# Shaping a nanobody against a ThiamineS protein

A tryptophan, the only one in its chain, sat in a loop at the site we will be looking at. It belonged to our target, a ThiamineS protein from Bacillota, and the binder was a nanobody. Every complex here was a model, and every binding outcome a prediction drawn from such models, with nothing measured.

The target: MQKGAIVLDNGACVEVRAFSFIKEIFDRRGWPFPMEVPLEQECTAAELAEKLEIPPEKIEAVFVNGIIRKLNESVKPGDRVAFVPPGTPGPYRVILGIVGKKE

The starting nanobody: QVQLVESGGGLVQAGGSLRLSCAASGFTFRVWRMEWYRQAPGKEREGVAAITASGHGTRYADSVKGRFTISRDNAKNTVYLQMNSLKPEDTAVYYCNVDLSVNRRSSNNYWGQGTQVTVSA

The predicted pose of the binder on its target:
Amino acid sequence: MQKGAIVLDNGACVEVRAFSFIKEIFDRRGWPFPMEVPLEQECTAAELAEKLEIPPEKIEAVFVNGIIRKLNESVKPGDRVAFVPPGTPGPYRVILGIVGKKE
Amino acid sequence: QVQLVESGGGLVQAGGSLRLSCAASGFTFRVWRMEWYRQAPGKEREGVAAITASGHGTRYADSVKGRFTISRDNAKNTVYLQMNSLKPEDTAVYYCNVDLSVNRRSSNNYWGQGTQVTVSA
């Protein structure tokens, strides 16, 4: 059944990357890396994780535009979001392209 | 199992009002955008209104702006359509919709059975 003419979506999205164990979950679901997720207005990182069905115990850190954030903090349309599981060391984040090298 | 159940349709005179409800279950309602569609006999199904997960963003088809209001209650997993100043042209089956796709490369649409709205002259 097709949708009609009205679209709330103005093309706005967030770019989501998942690493390590979380990436394995995305890979099993056939989800791309990175993934463009429609987002028309801000939500919390926790709400985004719930939408993506990411188990909360698999998330140690969230990076929004390369900056570490808590799960209760905002993610806005246009943001780049990375979900990082427990035990990921800081130098590993540089290798993953989350911080450091973008300068 | 995803379920969407519309209610609140009926027969009403032009200029009247109706409030539609859509009860949702089987998914995490509060993080998903919701939409209302309608289909008149012999016509293509058309979008009527859409609301963001938080309820703070809304959008309407031009034909219903100023007359219809979409809202939601995330504690009750319910989306509403308040229809005021109804016209015979609003006569249609009204459907609640959610697309559970998390990316733009696919769609995963679910629809209710619909509720009939009939507006008499």

Numbering runs sequentially along each chain, without an antibody scheme. At the outset, the binder's V102, in CDR3, rested against that tryptophan, target W31, along with M35 and L52. CDR1 faced the target helix carrying E47, E50 and K51, CDR2 met target L8 and Q41, and the framework lay along the target's N-terminus. Each trial made its swaps, always in the binder, on the best design so far, the current lead.

## Trial 1: N97E and N103E

The prediction for N97E with N103E was reduced affinity. In CDR3, N97 had hydrogen-bonded to target K3, whereas E97 found no stable partner. E103 kept the contact with target M35 and added P32. Binder E35 lost its salt bridge to target K3, and binder R104 traded target D9 for E36. The loosened hold on K3 may have been the cost, and the starting design remained the lead.

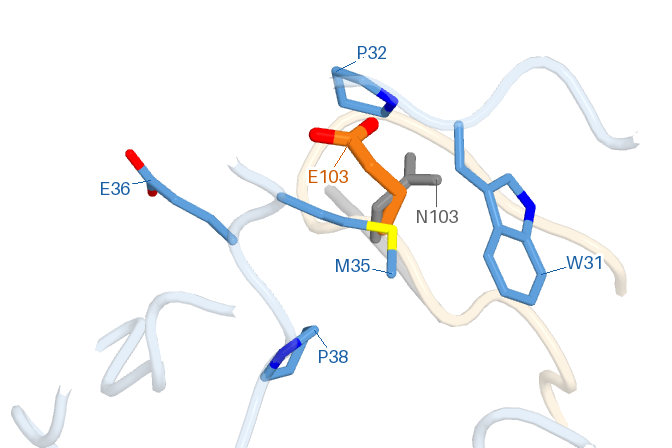
N103E near target P32 and M35, with the old side chain gray, the new one orange and target residues blue. In every panel, a dashed line is a polar contact in that particular model; the discussion ignores those that don't recur across predictions.

## Trial 2: V102M and R104H

Introduced into the current lead, V102M and R104H produced a large predicted loss in binding. V102 had filled the greasy patch at target W31, while R104 had paired with target D9 and bonded to the backbone of G11 and A12. The variant could not be placed reliably, so its contacts were unknown and neither swap could be singled out.

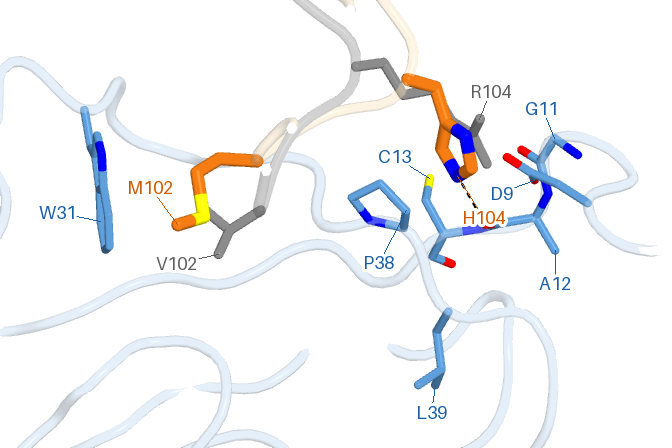
R104H and V102M with target D9, G11, W31 and P38.

## Trial 3: A50E and D99Y

In silico, A50E with D99Y lowered affinity sharply. A50, in CDR2, had sat against target L8, and D99, in CDR3, had only grazed target K3. No trustworthy complex emerged. A charge pressed against leucine was one plausible problem, and the bulk of tyrosine another.

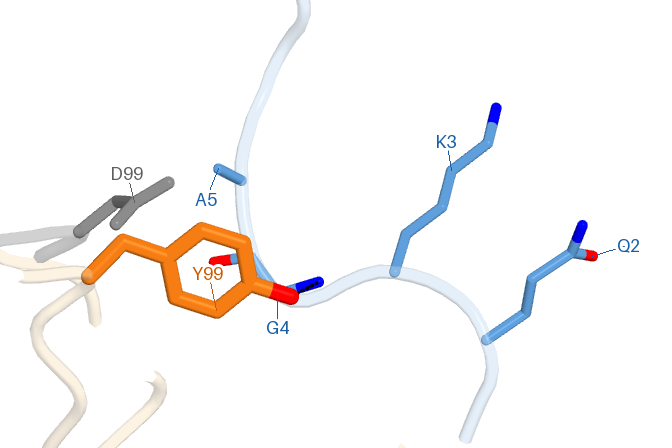
D99Y beside target Q2, K3 and G4.

## Trial 4: G47A and R104I

Computed against the current lead, G47A with R104I came out positive for binding. Framework G47 had hardly reached target I6, but A47 formed a backbone hydrogen bond with it and nestled against I6, V7 and L8.

I104 gave up arginine's bonds to target D9, G11 and A12. It lay against G11, C13, E36 and P38 and paired its backbone with that of E36. Binder R105 gained a salt bridge to target E36, while binder E35 lost its bridge to K3. Close fit and backbone pairing apparently outweighed the lost charge pairs, and both swaps were carried forward.

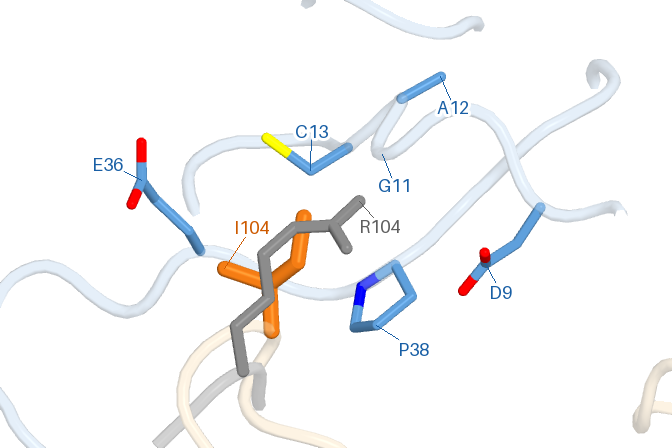
R104I among target D9, G11, C13, E36 and P38.

## Trial 5: T52S

For the T52S variant, predicted affinity rose. This CDR2 threonine had hydrogen-bonded to target Q41. Serine dropped that bond but touched both E40 and Q41, and framework W111 gained a bond to the backbone of target M1. Shedding a methyl group perhaps let the loop settle more comfortably. This became the current lead.

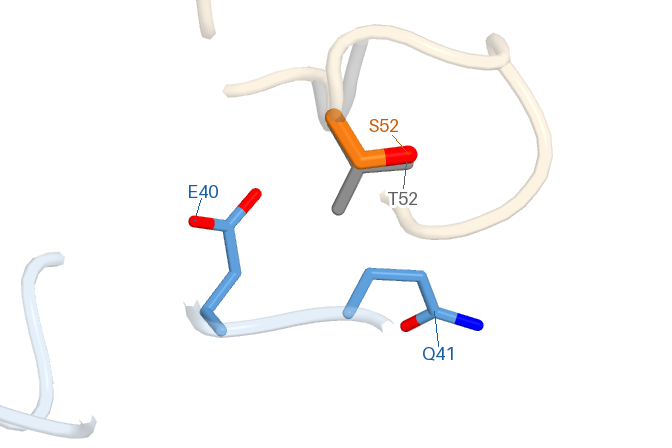
T52S next to target E40 and Q41.

## Trial 6: V48F and N109W

With V48F and N109W, the model described a far weaker binder. Framework position 48 only brushed target L8 either way. In CDR3, tryptophan replaced the hydrogen bond from N109 to target K3 with contact along M1, Q2 and K3. Binder E44 and A47 lost their bonds to the backbone of target A5 and I6, and binder E35 came near the like charge of target D9. The added bulk seemed to pry the framework loose.

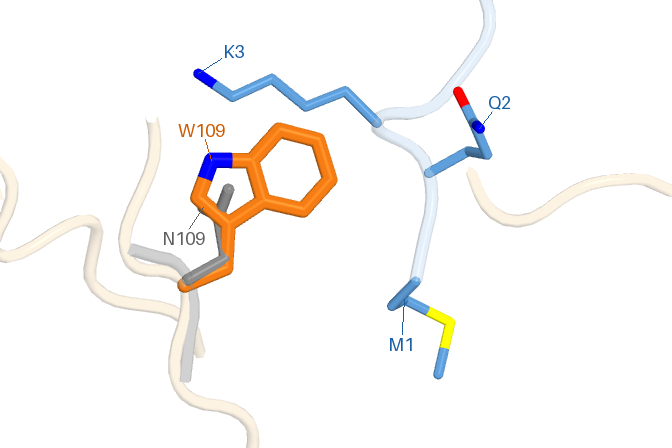
N109W alongside target M1, Q2 and K3.

## Trial 7: S52T and I104V

The computed verdict on S52T with I104V was greatly reduced affinity. Threonine regained its bond to target Q41 but left E40. Valine kept the backbone pairing with target E36 and the contact with P38, yet no longer reached G11 or C13. Threonine had already ranked below serine, and the shorter side chain at 104 probably added to the loss.

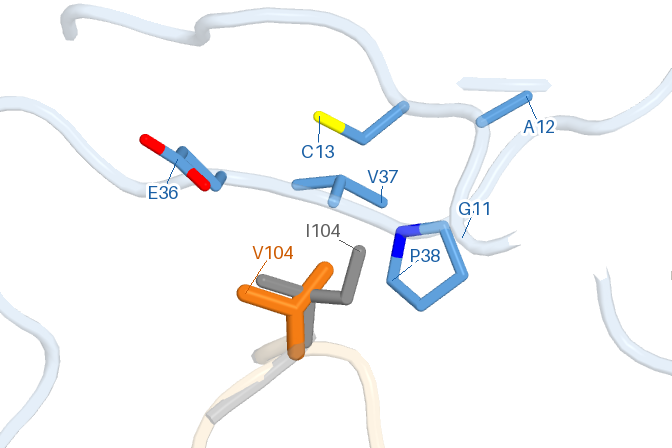
I104V with target G11, C13, E36 and P38.

## Trial 8: R30K and I104L

Placed in the current lead, R30K and I104L brought a predicted loss in binding. In CDR1, lysine preserved the salt bridge to target E50, and in CDR3, leucine met the same target residues as isoleucine. The contacts did not explain the drop, although isoleucine's branch near the backbone generally suits a strand-like conformation better.

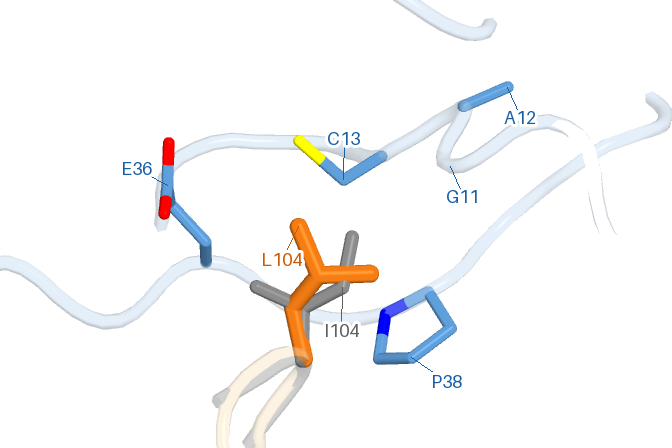
I104L facing target G11, C13, E36 and P38.

## Trial 9: V48S and S54N

In the model, V48S with S54N raised affinity. Position 48 stayed at the fringe of target L8. In CDR2, S54 had by now only skimmed target Q41, whereas the longer asparagine hydrogen-bonded to the backbone of E42. Binder W111 slipped off target M1. The new bond was the likeliest benefit, though the swaps were not tested apart, and both entered the lead.

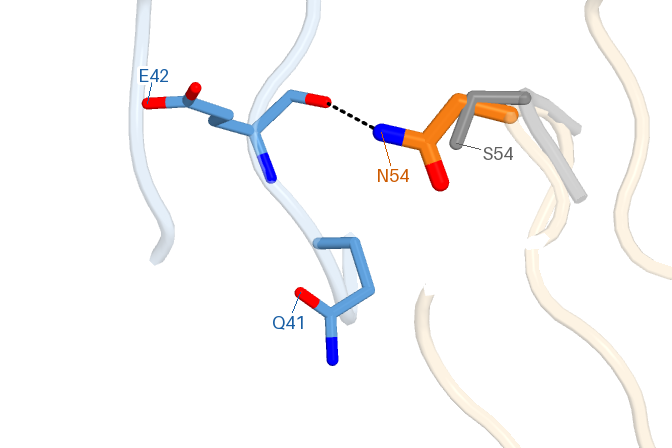
S54N near target Q41 and E42.

## Trial 10: S48A and A50G

Against the current lead, S48A with A50G computed as roughly flat for binding. Position 48 remained marginal. Glycine at 50 gave up most of the contact with target L8, and binder R33 lost its bond to that residue's backbone. These losses seemed tolerable, but the lead was unchanged.

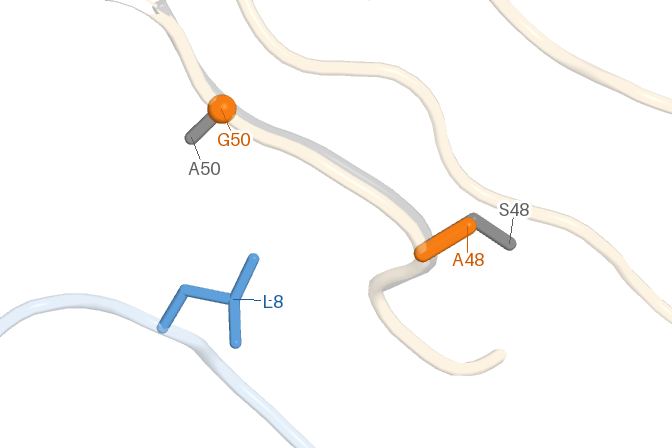
A50G and S48A around target L8.

## Trial 11: S52N

For S52N, expected affinity fell. Asparagine hydrogen-bonded to target Q41 but lost touch with E40, and binder N54 let go of target E42. Binder W111 returned to target M1. Like threonine, this larger residue gained a bond to Q41 and still ranked below serine, suggesting that small size mattered more here.

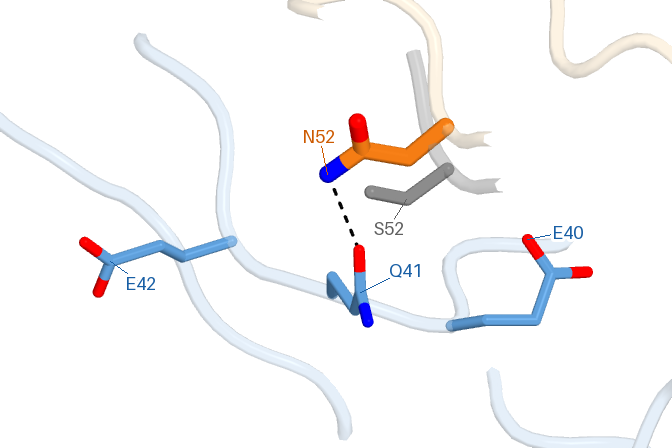
S52N with target E40, Q41 and E42.

## Trial 12: T28G and V31I

The variant with T28G and V31I was predicted to bind about as well as the current lead. In CDR1, glycine lost a faint contact with target E50. Isoleucine kept valine's partners, target E47 and K51, and added E50 and a backbone hydrogen bond to K51. Binder R30 also gained a salt bridge to target E47. The richer contacts brought no clear benefit, and neither swap was kept.

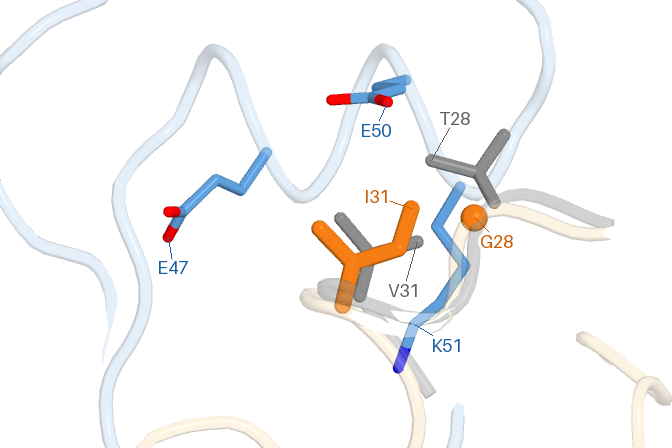
V31I and T28G facing target E47, E50 and K51.

## Trial 13: A47F

The prediction for A47F was a steep reduction in affinity. Alanine had bonded to the backbone of target I6 and touched V7 and L8, while phenylalanine held no lasting contact. The binder shifted, breaking the links from its R33, E44 and E46 to target L8, A5 and I6, respectively. The ring was most likely too large for so close an approach.

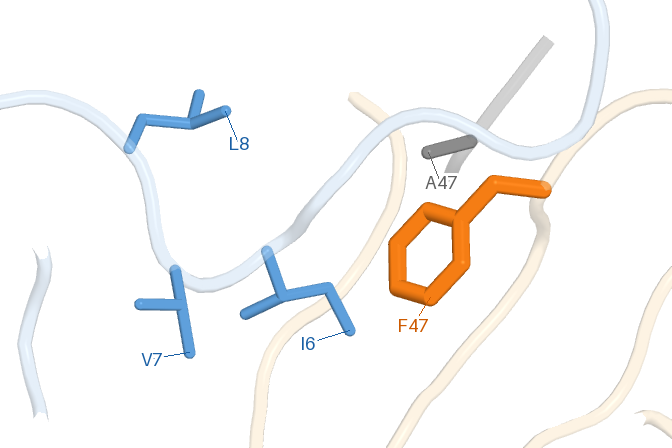
A47F beside target I6, V7 and L8.

## Trial 14: T28D and N54S

Added to the current lead, T28D and N54S caused a large computed loss in binding, and the model settled on no dependable arrangement. Aspartate put a negative charge where threonine had grazed target E50, and serine removed the asparagine that had bonded to target E42. Either could have contributed.

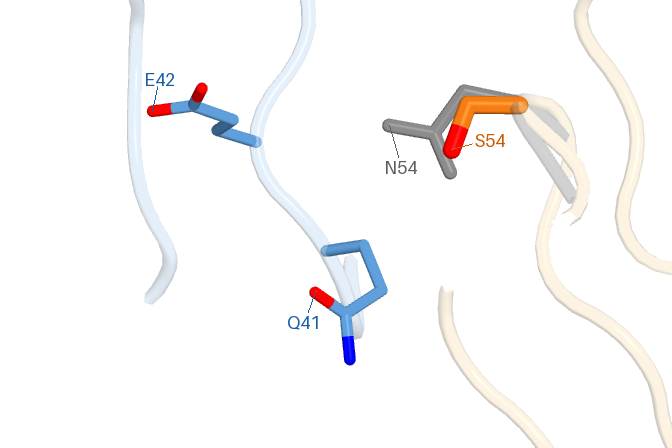
N54S near target Q41 and E42, with the variant laid onto the earlier design's pose.

## Trial 15: A53V and N109D

In silico, A53V with N109D cut affinity heavily. D109 turned the hydrogen bond with target K3 into a salt bridge. In CDR2, valine exchanged a slight touch on target E40 for one on C43, and neighboring N54 lost its bond to target E42. A disturbed CDR2 may have cost more than the charge pair could repay.

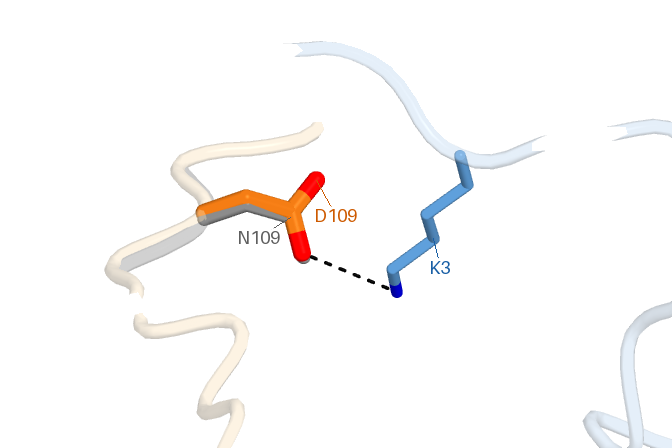
N109D next to target K3.

## Trial 16: S101F and R105P

Computed against the current lead, S101F with R105P was strongly negative for binding. S101 had lain just within reach of target P38, and R105 had paired with target E36. The variant had no credible placement. Proline removed that charge and may have distorted the backbone beside I104, while phenylalanine may have crowded CDR3.

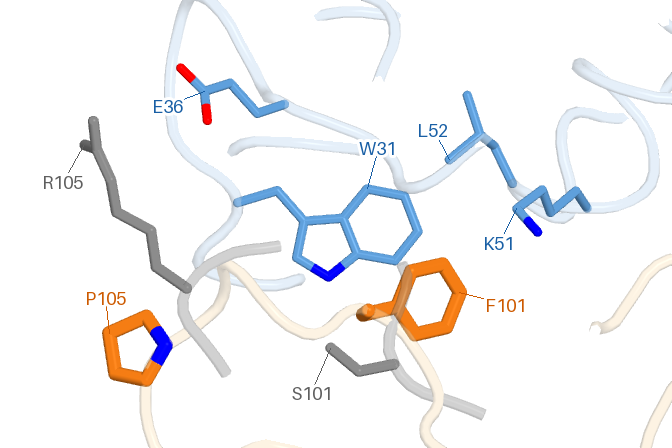
S101F and R105P with target W31, E36, K51 and L52.

## Trial 17: A50V and I104G

For A50V with I104G, modelled affinity fell a long way. Valine touched target I6 as well as L8, but glycine kept none of isoleucine's contacts, including the backbone pairing with target E36. The binder moved, and its R33, E44 and E46 came away from the target's N-terminal stretch. Losing an anchor at 104 would fit, though crowding at 50 could not be excluded.

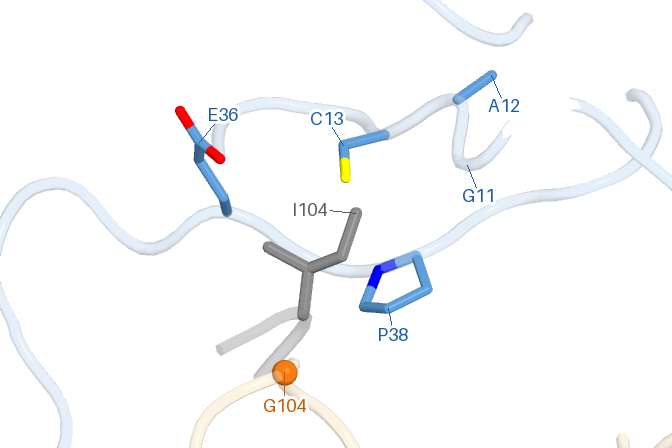
I104G with target G11, C13, E36 and P38.

## Trial 18: T28V and R30K

Carrying T28V and R30K, the nanobody was predicted to be about as effective as the current lead, which stayed in place. Valine made firmer contact with target E50, and lysine kept the salt bridge to it. Binder R59 gained a bridge to target E40 as binder R33 withdrew. Lysine's apparent harmlessness here pointed toward I104L as the liability in trial 8.

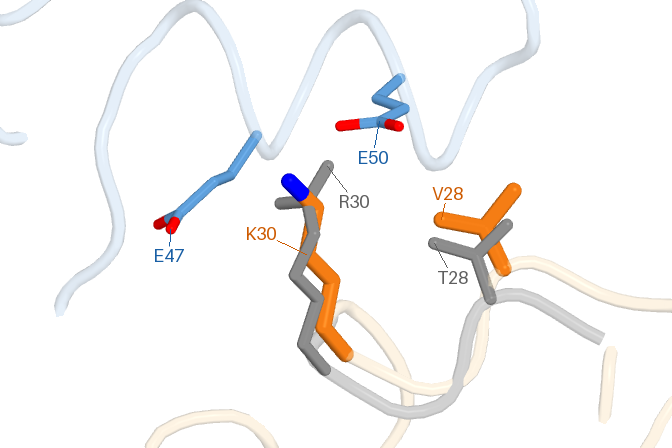
R30K and T28V facing target E47 and E50.

## Trial 19: A47G and N103S

The computed verdict on A47G with N103S was reduced affinity. Glycine retained the backbone bond to target I6 but lost V7 and L8, while serine still touched target M35. Binder R45 gained a backbone bond to target A5, and binder V102 lost target K51. The missing methyl at 47 was a plausible cause, though not an isolated one, and the lead stood.

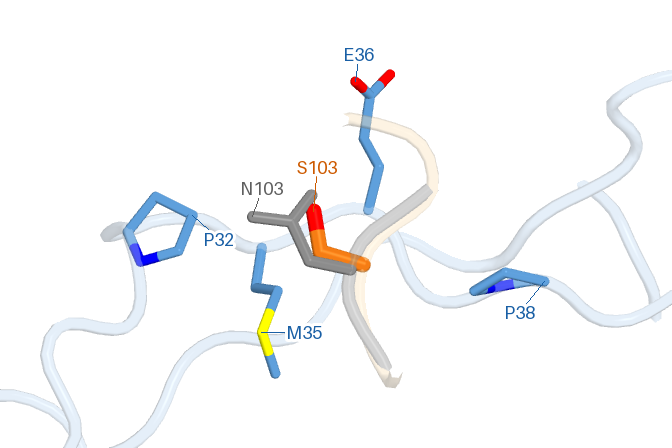
N103S near target P32, M35, E36 and P38.

## The best design and what the target wanted

The best design came from trial 9 and carried G47A, V48S, T52S, S54N and R104I. Its interface was modelled with confidence, and its predicted binding was far better than that of the start.

Its sequence: QVQLVESGGGLVQAGGSLRLSCAASGFTFRVWRMEWYRQAPGKEREASAAISANGHGTRYADSVKGRFTISRDNAKNTVYLQMNSLKPEDTAVYYCNVDLSVNIRSSNNYWGQGTQVTVSA

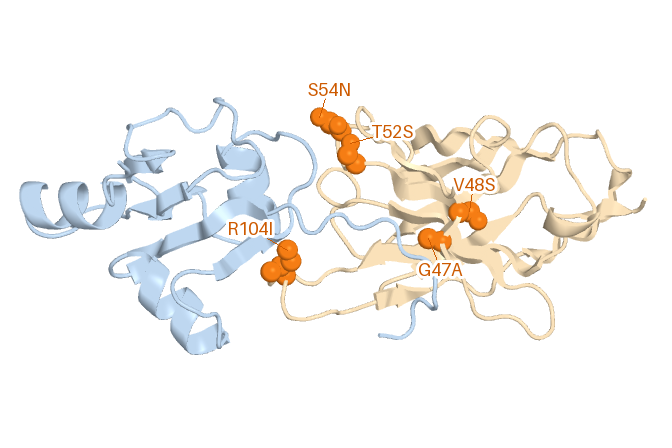
The whole final complex, with the target pale blue, the binder pale orange and the side chains that differ from the start as orange spheres.

The predictions favored a binder that fitted closely against the target's exposed backbone. In the framework, that meant alanine at 47, small enough to pair with target I6 yet able to touch V7 and L8. In CDR3, it meant isoleucine at 104, spanning target G11, C13, E36 and P38; variants with valine, leucine or glycine there all did worse, though each carried another swap. In CDR2, the models preferred a compact serine at 52, with asparagine at 54 reaching the backbone of target E42.

Around these, the best design kept hydrophobic V102 against target W31, positive charges at 30 and 105 opposite target E50 and E36, and neutral, polar N109 at target K3. Binder positions 28, 31 and 48 tolerated modest changes.

The predictions argued against a bulky ring at 47 and larger residues at 52 and, less directly, against enlarging 50 or 53 or adding acidic groups near this largely acidic surface. Above all, they disfavored gaining a hydrogen bond or salt bridge at the expense of the surrounding fit.